The target is a PqqD family protein from Eubacteriales, or possibly one domain of it. Its binding site spans a helical face and a neighboring set of strands, which offer both nonpolar side chains and exposed backbone.

Target sequence: MKLKKEMLTHFMDGSQVMVSTDKDVFSGIVTSNKTAAFIIDCLKEETTPDDIKKAMFDKYDAPMDIISSDVDDVISKLRSIGVIDE

Starting minibinder, 93 residues: NKKKKKKNKSKYEIYLEDRKDQEGFFGKFFDQSDSFVDKLLEKNPSKYGLEGMSKEEIKKYLSDLWNGLVESIRSGKFDEELYLKLMSILKNQ

Predicted starting complex, target first:
Amino acid sequence: MKLKKEMLTHFMDGSQVMVSTDKDVFSGIVTSNKTAAFIIDCLKEETTPDDIKKAMFDKYDAPMDIISSDVDDVISKLRSIGVIDE
Amino acid sequence: NKKKKKKNKSKYEIYLEDRKDQEGFFGKFFDQSDSFVDKLLEKNPSKYGLEGMSKEEIKKYLSDLWNGLVESIRSGKFDEELYLKLMSILKNQ
Repeated sequence: MKLKKEMLTHFMDGSQVMVSTDKDVFSGIVTSNKTAAFIIDCLKEETTPDDIKKAMFDKYDAPMDIISSDVDDVISKLRSIGVIDE
Repeated sequence: NKKKKKKNKSKYEIYLEDRKDQEGFFGKFFDQSDSFVDKLLEKNPSKYGLEGMSKEEIKKYLSDLWNGLVESIRSGKFDEELYLKLMSILKNQ
């Protein structure tokens, strides 16, 4: 899975903004905290939910239950707005 | 790698901080324009520089602001003032 190529991000202090260059792909604004931004950054290259969860664990050393819930939630939201290529 | 400085935050404590804020807006900006514009006109259109504008003019104005933000990110010259203006308007829901 990977973000669609039309997606652009800009990181600023503490949050990330995401938009699309193509309104037919996505016609809105996503703002993300640091954990969601990290997950979105992983999706800039071909990956899997399991590999994203591993990257989160390597970065944060948090319980996998909480990491898995956060990763799955962000992916579900991104799928719901149609910005993921599978 | 244990730290030997005064800063004692574990990776997990950083995780709790980094996830503390909610994710931002998800959704299509245009799908709620009519309802959102009606609320803007009810509250205080002069606050957002919308005074004297028709509903269609406001929709076009908001669309132009959004397109400007996209272009500012695409060009690598992020327009933070434009972003903050859009977010101020969007928070009015």

All structures and binding outcomes here are computed, not measured. At the start, binder helix 2 lies against the target's helices, helices 4 and 5 cover its strands, and strand 1 runs near target Thr31. Each trial makes substitutions in the reference, meaning the best binder so far.

## Trial 1: Positions 18, 25 and 86

The substitutions are Asp18 to Leu, Phe25 to Leu and Leu86 to Gln. Asp18 touches target Lys34 and hydrogen-bonds to target Tyr60, the Phe25 backbone bonds to target Thr31, and Leu86 rests on target Ile29.

Predicted binding is down, so the reference stands. Leu25 reaches target Val74 and Lys77, and Gln86 keeps its partner, but Leu18 loses target Tyr60. That missing hydrogen bond may contribute, though the three effects cannot be separated.

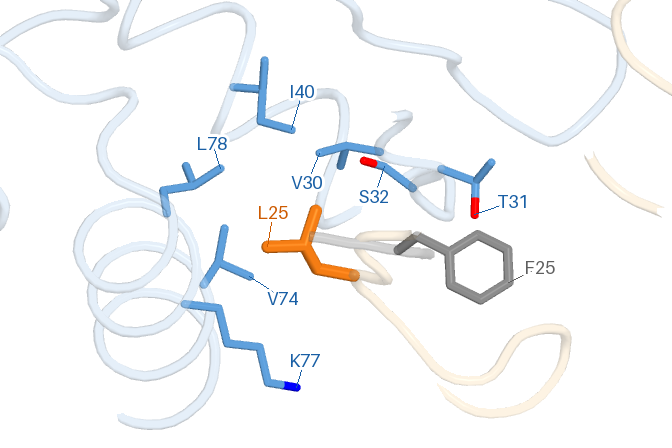
Phe25 to Leu near target Val74 and Lys77, with the old binder overlaid on the new pose, the old side chain gray, the new orange and target residues blue. Only one of the repeated predictions is pictured each time, with dashes for its possible hydrogen bonds; a bond that most other predictions lack is treated as absent in the text.

## Trial 2: Position 14

Ile14 to Gln replaces a helix 2 side chain that leans on target Tyr60. The model suggests that affinity stays where it was, and Ile14 is retained. Glutamine only grazes the ring, so this nonpolar contact appears to matter little.

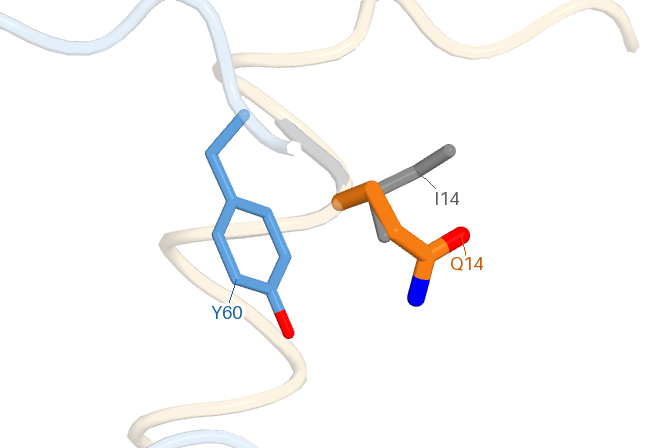
Ile14 to Gln beside target Tyr60.

## Trial 3: Positions 18, 83 and 86

Asp18 to Glu comes with Tyr83 to Leu and Leu86 to Val, both in helix 5. Asp18 meets target Lys34 and Tyr60, Tyr83 covers target Met12, Val17 and Thr31, and Leu86 touches target Ile29.

The combination seems to hurt predicted binding and is dropped. Glu18 keeps the hydrogen bond to target Tyr60 but not the packing, Leu83 loses target Thr31, and Val86 hardly reaches target Ile29. Thinner packing in several places is a plausible cause.

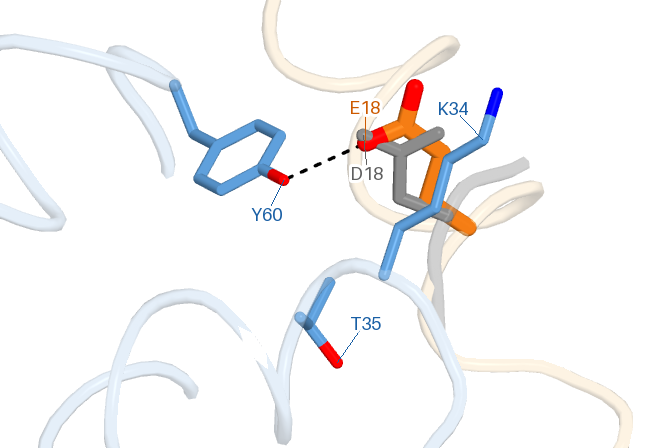
Asp18 to Glu with target Lys34, Thr35 and Tyr60.

## Trial 4: Positions 12 and 78

Tyr12 to Lys is paired with Phe78 to Ile. Tyr12 shares a backbone hydrogen bond with target Tyr60 and lies over target Ala62 and Pro63. Phe78, in a loop, contacts target His10 and Met12.

The variant is modelled as a compromised binder and is set aside. Lys12 keeps the backbone bond but trades target Pro63 for Asp61, while Ile78 loses target Met12. Removing either ring could account for the decline.

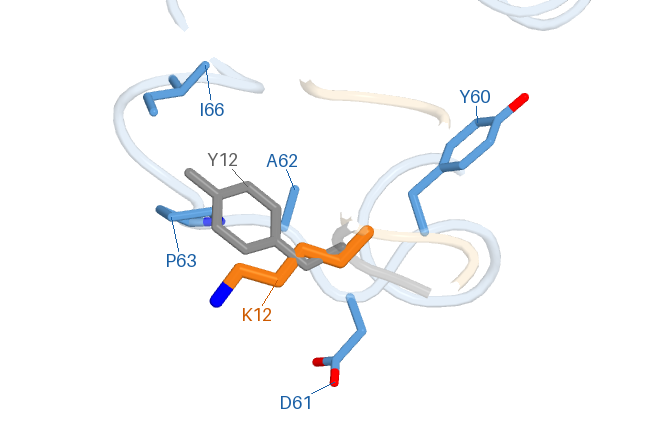
Tyr12 to Lys near target Asp61, Ala62 and Pro63.

## Trial 5: Positions 28 and 74

Lys28 to Asn, in strand 1, accompanies Arg74 to Gly, in helix 4. Lys28 only brushes target Ser27 and Gly28, and Arg74 target Leu8 and Thr21.

Computed binding is flat, and neither is kept. Asn28 skims target Phe26 and Gly74 target Leu8, suggesting there is little contact to lose or gain.

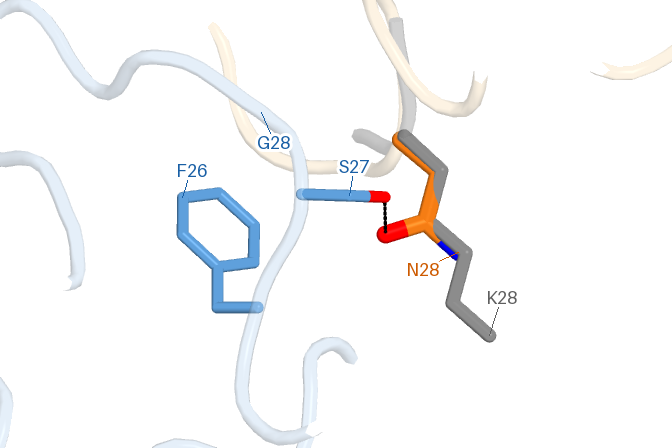
Lys28 to Asn near target Phe26, Ser27 and Gly28.

## Trial 6: Position 12

Tyr12 to Phe removes the hydroxyl from the ring covering target Ala62 and Pro63. The model leaves affinity about where it was, and Tyr12 stays. Phenylalanine preserves both the packing and the backbone bond, so the hydroxyl looks dispensable.

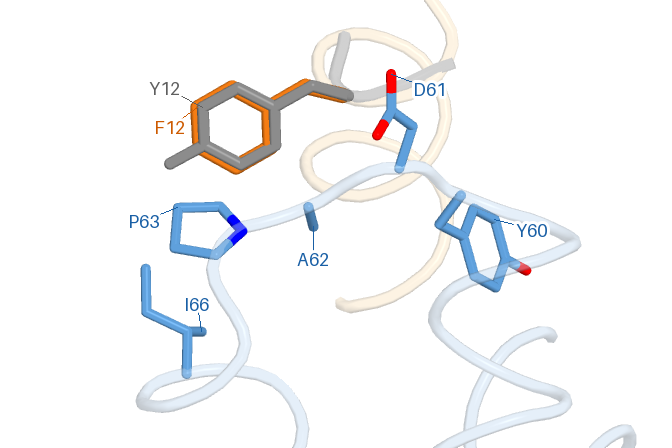
Tyr12 to Phe with target Tyr60, Ala62 and Pro63.

## Trial 7: Position 26

Phe26 to Glu puts a charge in binder strand 1, replacing a ring that contacts target Val30 and Lys77. The substitution seems to help predicted binding and enters the reference.

Glu26 pairs its backbone with target Thr31, previously the partner of binder Phe25. Phe25 now sits among target Val30, Ile40, Val74, Lys77 and Leu78, while binder residues 28 and 30 pair with target Ile29 and Ser27. The strand appears to have shifted register. Since side chains alternate sides along a strand, a residue that resists burial may favor an alignment that buries its neighbor.

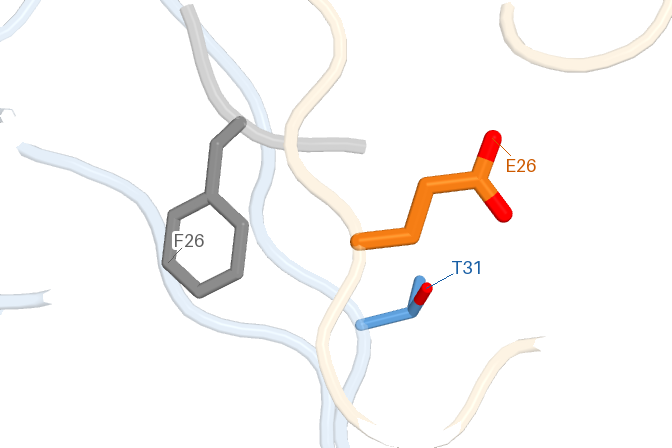
Phe26 to Glu beside target Thr31, with the old binder overlaid on the new pose.

## Trial 8: Positions 25 and 28

Phe25 to Met alters the residue in that largely nonpolar pocket, and Lys28 to Tyr the one paired with target Ile29. The variant behaves as an improved binder in the model, and both are carried forward.

Met25 keeps target Val30, Lys77 and Leu78 but loses Ile40 and Val74, and Tyr28 keeps the backbone bond. These contacts do not explain the gain. Methionine's flexibility or tyrosine's preference for strands might contribute.

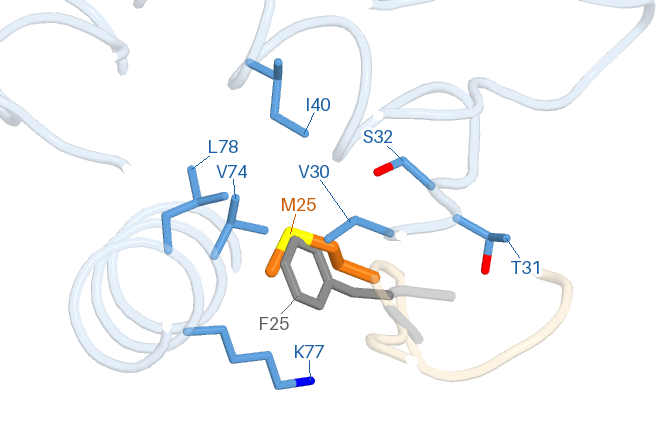
Phe25 to Met among target Val30, Ile40, Val74, Lys77 and Leu78.

## Trial 9: Position 73

Ile73 to Val shortens a helix 4 side chain touching target Leu8, Thr9, His10 and Val19. The prediction is that binding is flat, and Ile73 remains. Valine still reaches target Leu8 and Val19, which suggests that these nonpolar contacts suffice.

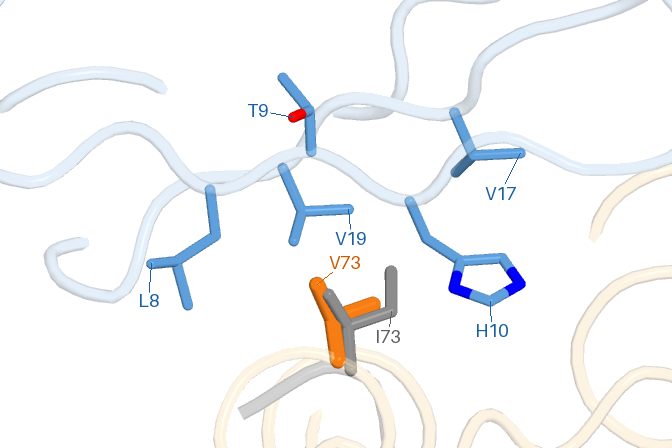
Ile73 to Val facing target Leu8, Thr9, His10 and Val19.

## Trial 10: Position 26

Glu26 to Tyr returns a ring to the position paired with target Thr31. Modelled affinity is essentially unchanged, and Glu26 stays.

Tyrosine makes the same backbone bond. The gain in trial 7 therefore probably reflects strand alignment and does not require a negative charge.

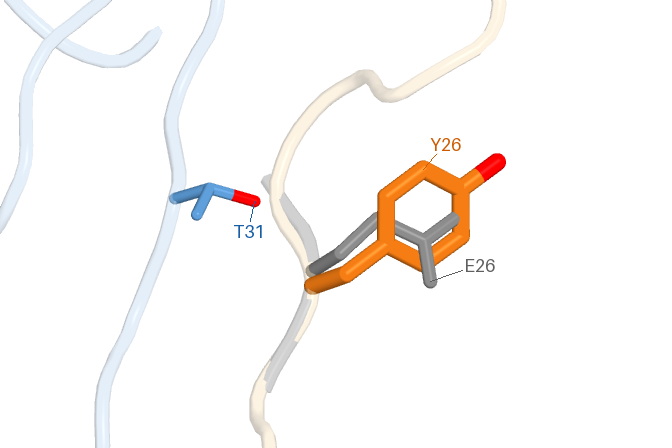
Glu26 to Tyr beside target Thr31.

## Trial 11: Positions 26, 30 and 78

This trial combines Glu26 to Asp, Phe30 to Ala and Phe78 to Tyr. The first two residues make backbone bonds with target Thr31 and Ser27, and Phe78 lies against target His10 and Met12.

The set hurts predicted binding severely and is discarded. All those contacts survive, although binder Asp18 loses a backbone bond to target Asn33, so the size of the drop is unexplained. Aspartate's poor fit to strands, the lost ring at 30 or an awkwardly buried hydroxyl at 78 could each play a part.

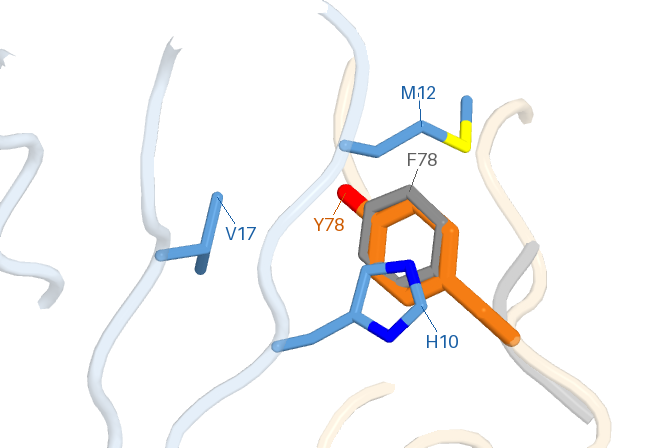
Phe78 to Tyr with target His10, Met12 and Val17.

## Trial 12: Positions 19 and 83

Arg19 to Gln comes with Tyr83 to Val. Arg19, in helix 2, touches target Thr35 and forms a salt bridge with target Asp70. Tyr83 covers target Met12 and Val17.

The variant is predicted to be a weaker binder and is not kept. Gln19 hydrogen-bonds to both of arginine's partners but lacks the charge, while Val83 keeps its neighbors with a smaller surface. Either the lost salt bridge or the lost bulk may be responsible.

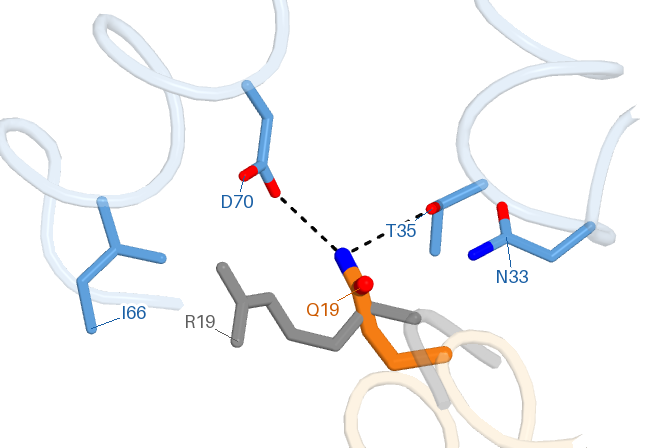
Arg19 to Gln near target Thr35 and Asp70.

## Trial 13: Positions 18 and 30

Asp18 to Tyr is paired with Phe30 to Asn. Asp18 touches target Lys34 and bonds to target Tyr60 and, through its backbone, target Asn33. Phe30 pairs with target Ser27.

Computed binding is sharply down, and the reference stands. Both backbone bonds persist, but Tyr18 lies against target Lys34, Thr35 and Tyr60 without the side-chain hydrogen bond. A small acid may suit this spot beside a lysine better, although Asn30 could also be the cause.

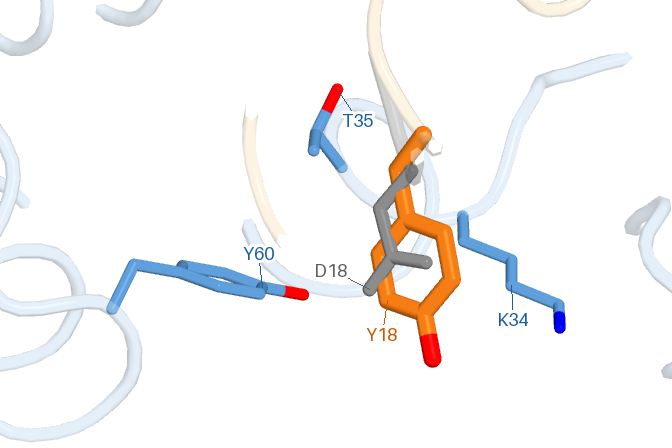
Asp18 to Tyr with target Lys34, Thr35 and Tyr60.

## Trial 14: Positions 29, 30 and 66

The substitutions are Phe29 to Pro, Phe30 to Leu and Trp66 to His. Phe29 contacts target Phe26, Phe30 pairs with target Ser27, and Trp66, in helix 4, spans target Lys23, Gly28 and Ile29.

The model suggests higher affinity than before, and all three join the reference. Pro29 makes little contact, Leu30 adds packing against target Ser27, and His66 hydrogen-bonds to the backbone of target Gly28. Histidine may suit this exposed backbone, and proline may stiffen the strand's end, but no contribution is isolated.

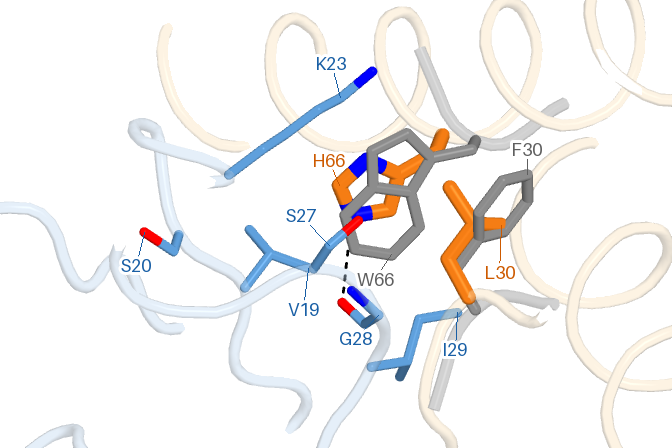
Trp66 to His and Phe30 to Leu near target Lys23, Ser27, Gly28 and Ile29.

## Trial 15: Positions 9 and 15

Lys9 to Leu accompanies Tyr15 to Phe. Lys9, in a loop, has no lasting target contact. Tyr15, in helix 2, nestles among target Thr35, Met56, Tyr60, Ala62, Ile66 and Ile67 and hydrogen-bonds to target Asp70.

The pair seems neutral for predicted binding and is not adopted. Leu9 stays unengaged, and Phe15 gives up target Met56, Ile67 and Asp70. The ring's remaining packing appears sufficient.

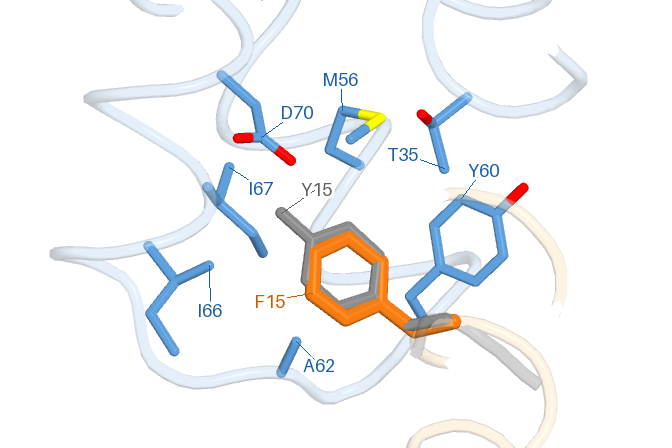
Tyr15 to Phe among target Met56, Tyr60, Ile67 and Asp70.

## Trial 16: Positions 21 and 27

Asp21 to Thr comes with Gly27 to Ala. The loop residue Asp21 bonds through its backbone to target Asn33, and Gly27, in strand 1, grazes target Ile29 and Val30.

The variant is modelled as equivalent to the reference, which stays. Thr21 loses the bond, while the new methyl of Ala27 reaches target Ile81. The effects may cancel, or both may be small.

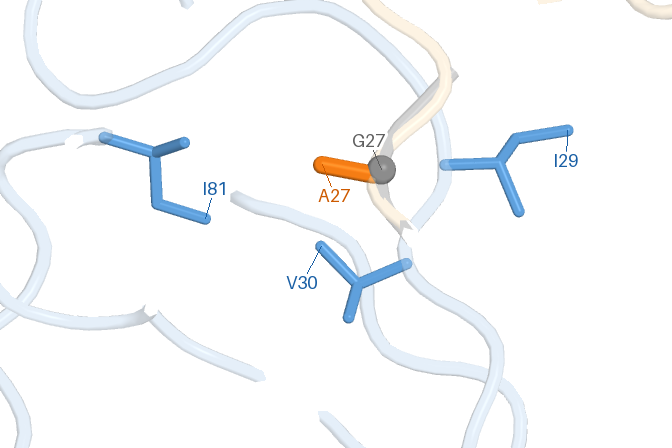
Gly27 to Ala near target Ile29, Val30 and Ile81.

## Trial 17: Positions 15, 21 and 43

Tyr15 to Phe and Asp21 to Thr recur with Lys43 to Glu. Tyr15 and Asp21 bond to target Asp70 and Asn33 respectively, while Lys43, in helix 3, has no stable target partner.

Predicted binding is flat, and nothing is carried forward. Both bonds disappear and Glu43 adds no contact, so neither bond looks essential.

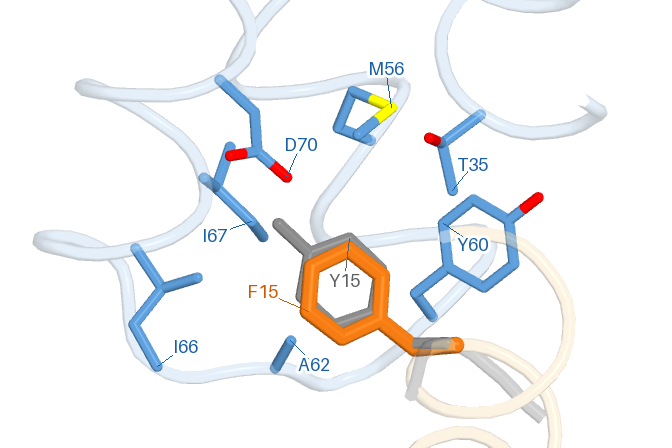
Tyr15 to Phe with target Thr35, Tyr60 and Asp70.

## Trial 18: Positions 15 and 22

Tyr15 to Phe, at the ring bonded to target Asp70, is combined with Gln22 to Gly, at a loop residue that brushes target Thr31. The model puts affinity about where it was, and the reference is unchanged.

Phe15 again keeps target Thr35, Tyr60, Ala62 and Ile66, and Gly22 has no lasting contact. The hydroxyl at 15 once more appears optional.

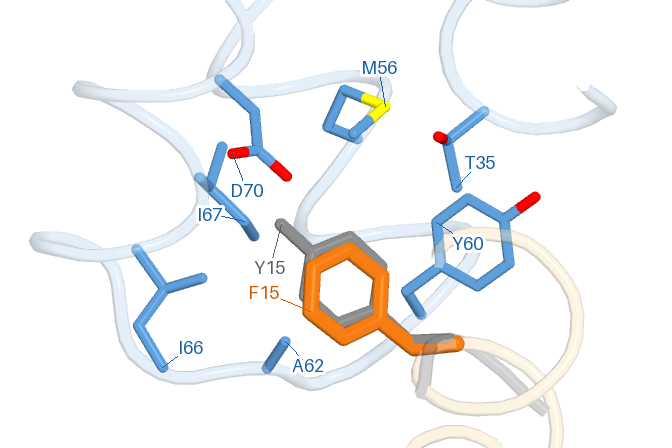
Tyr15 to Phe near target Ala62, Ile66 and Asp70.

## What this target wants from a binder

The best design overall comes from trial 14 and is predicted to bind far better than the start. It carries Phe25 to Met, Phe26 to Glu, Lys28 to Tyr, Phe29 to Pro, Phe30 to Leu and Trp66 to His.

Final sequence: NKKKKKKNKSKYEIYLEDRKDQEGMEGYPLDQSDSFVDKLLEKNPSKYGLEGMSKEEIKKYLSDLHNGLVESIRSGKFDEELYLKLMSILKNQ

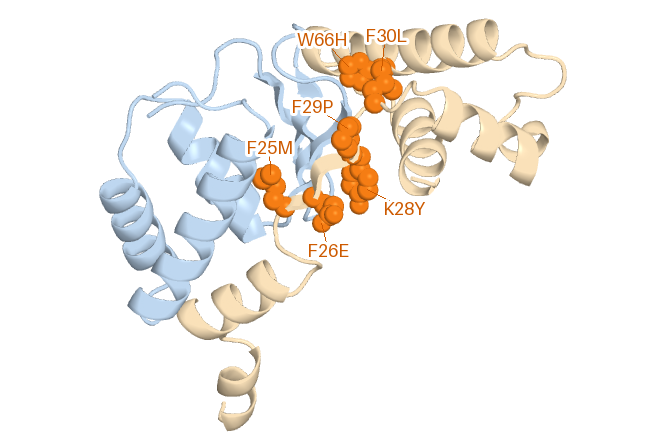
The final complex, with the target pale blue, the binder pale orange and side chains that differ from the start as orange spheres.

The predictions favor a binder that pairs its backbone along the target's strand edge, with positions 26, 28 and 30 meeting target Thr31, Ile29 and Ser27. This places a nonpolar residue at 25 against target Val30, Lys77 and Leu78. Glu and Tyr both serve at 26. Met25 with Tyr28 is favored as a pair, and Pro29, Leu30 and His66 as a group.

On the helical face, the favored pattern is Tyr or Phe at binder positions 12 and 15, Asp18 bonded to target Tyr60, and Arg19 opposite target Asp70. Over the strands, it is Ile or Val at 73, with Phe78 and Tyr83 around target Met12 and Leu86 on target Ile29.

The predictions disfavor combinations that replace Asp18 or Phe78, neutralize Arg19, remove the rings at 12 or 83, make 86 smaller or polar, or put Asp at 26 or Ala or Asn at 30. Each of these cautions comes from grouped substitutions, so the individual costs remain uncertain.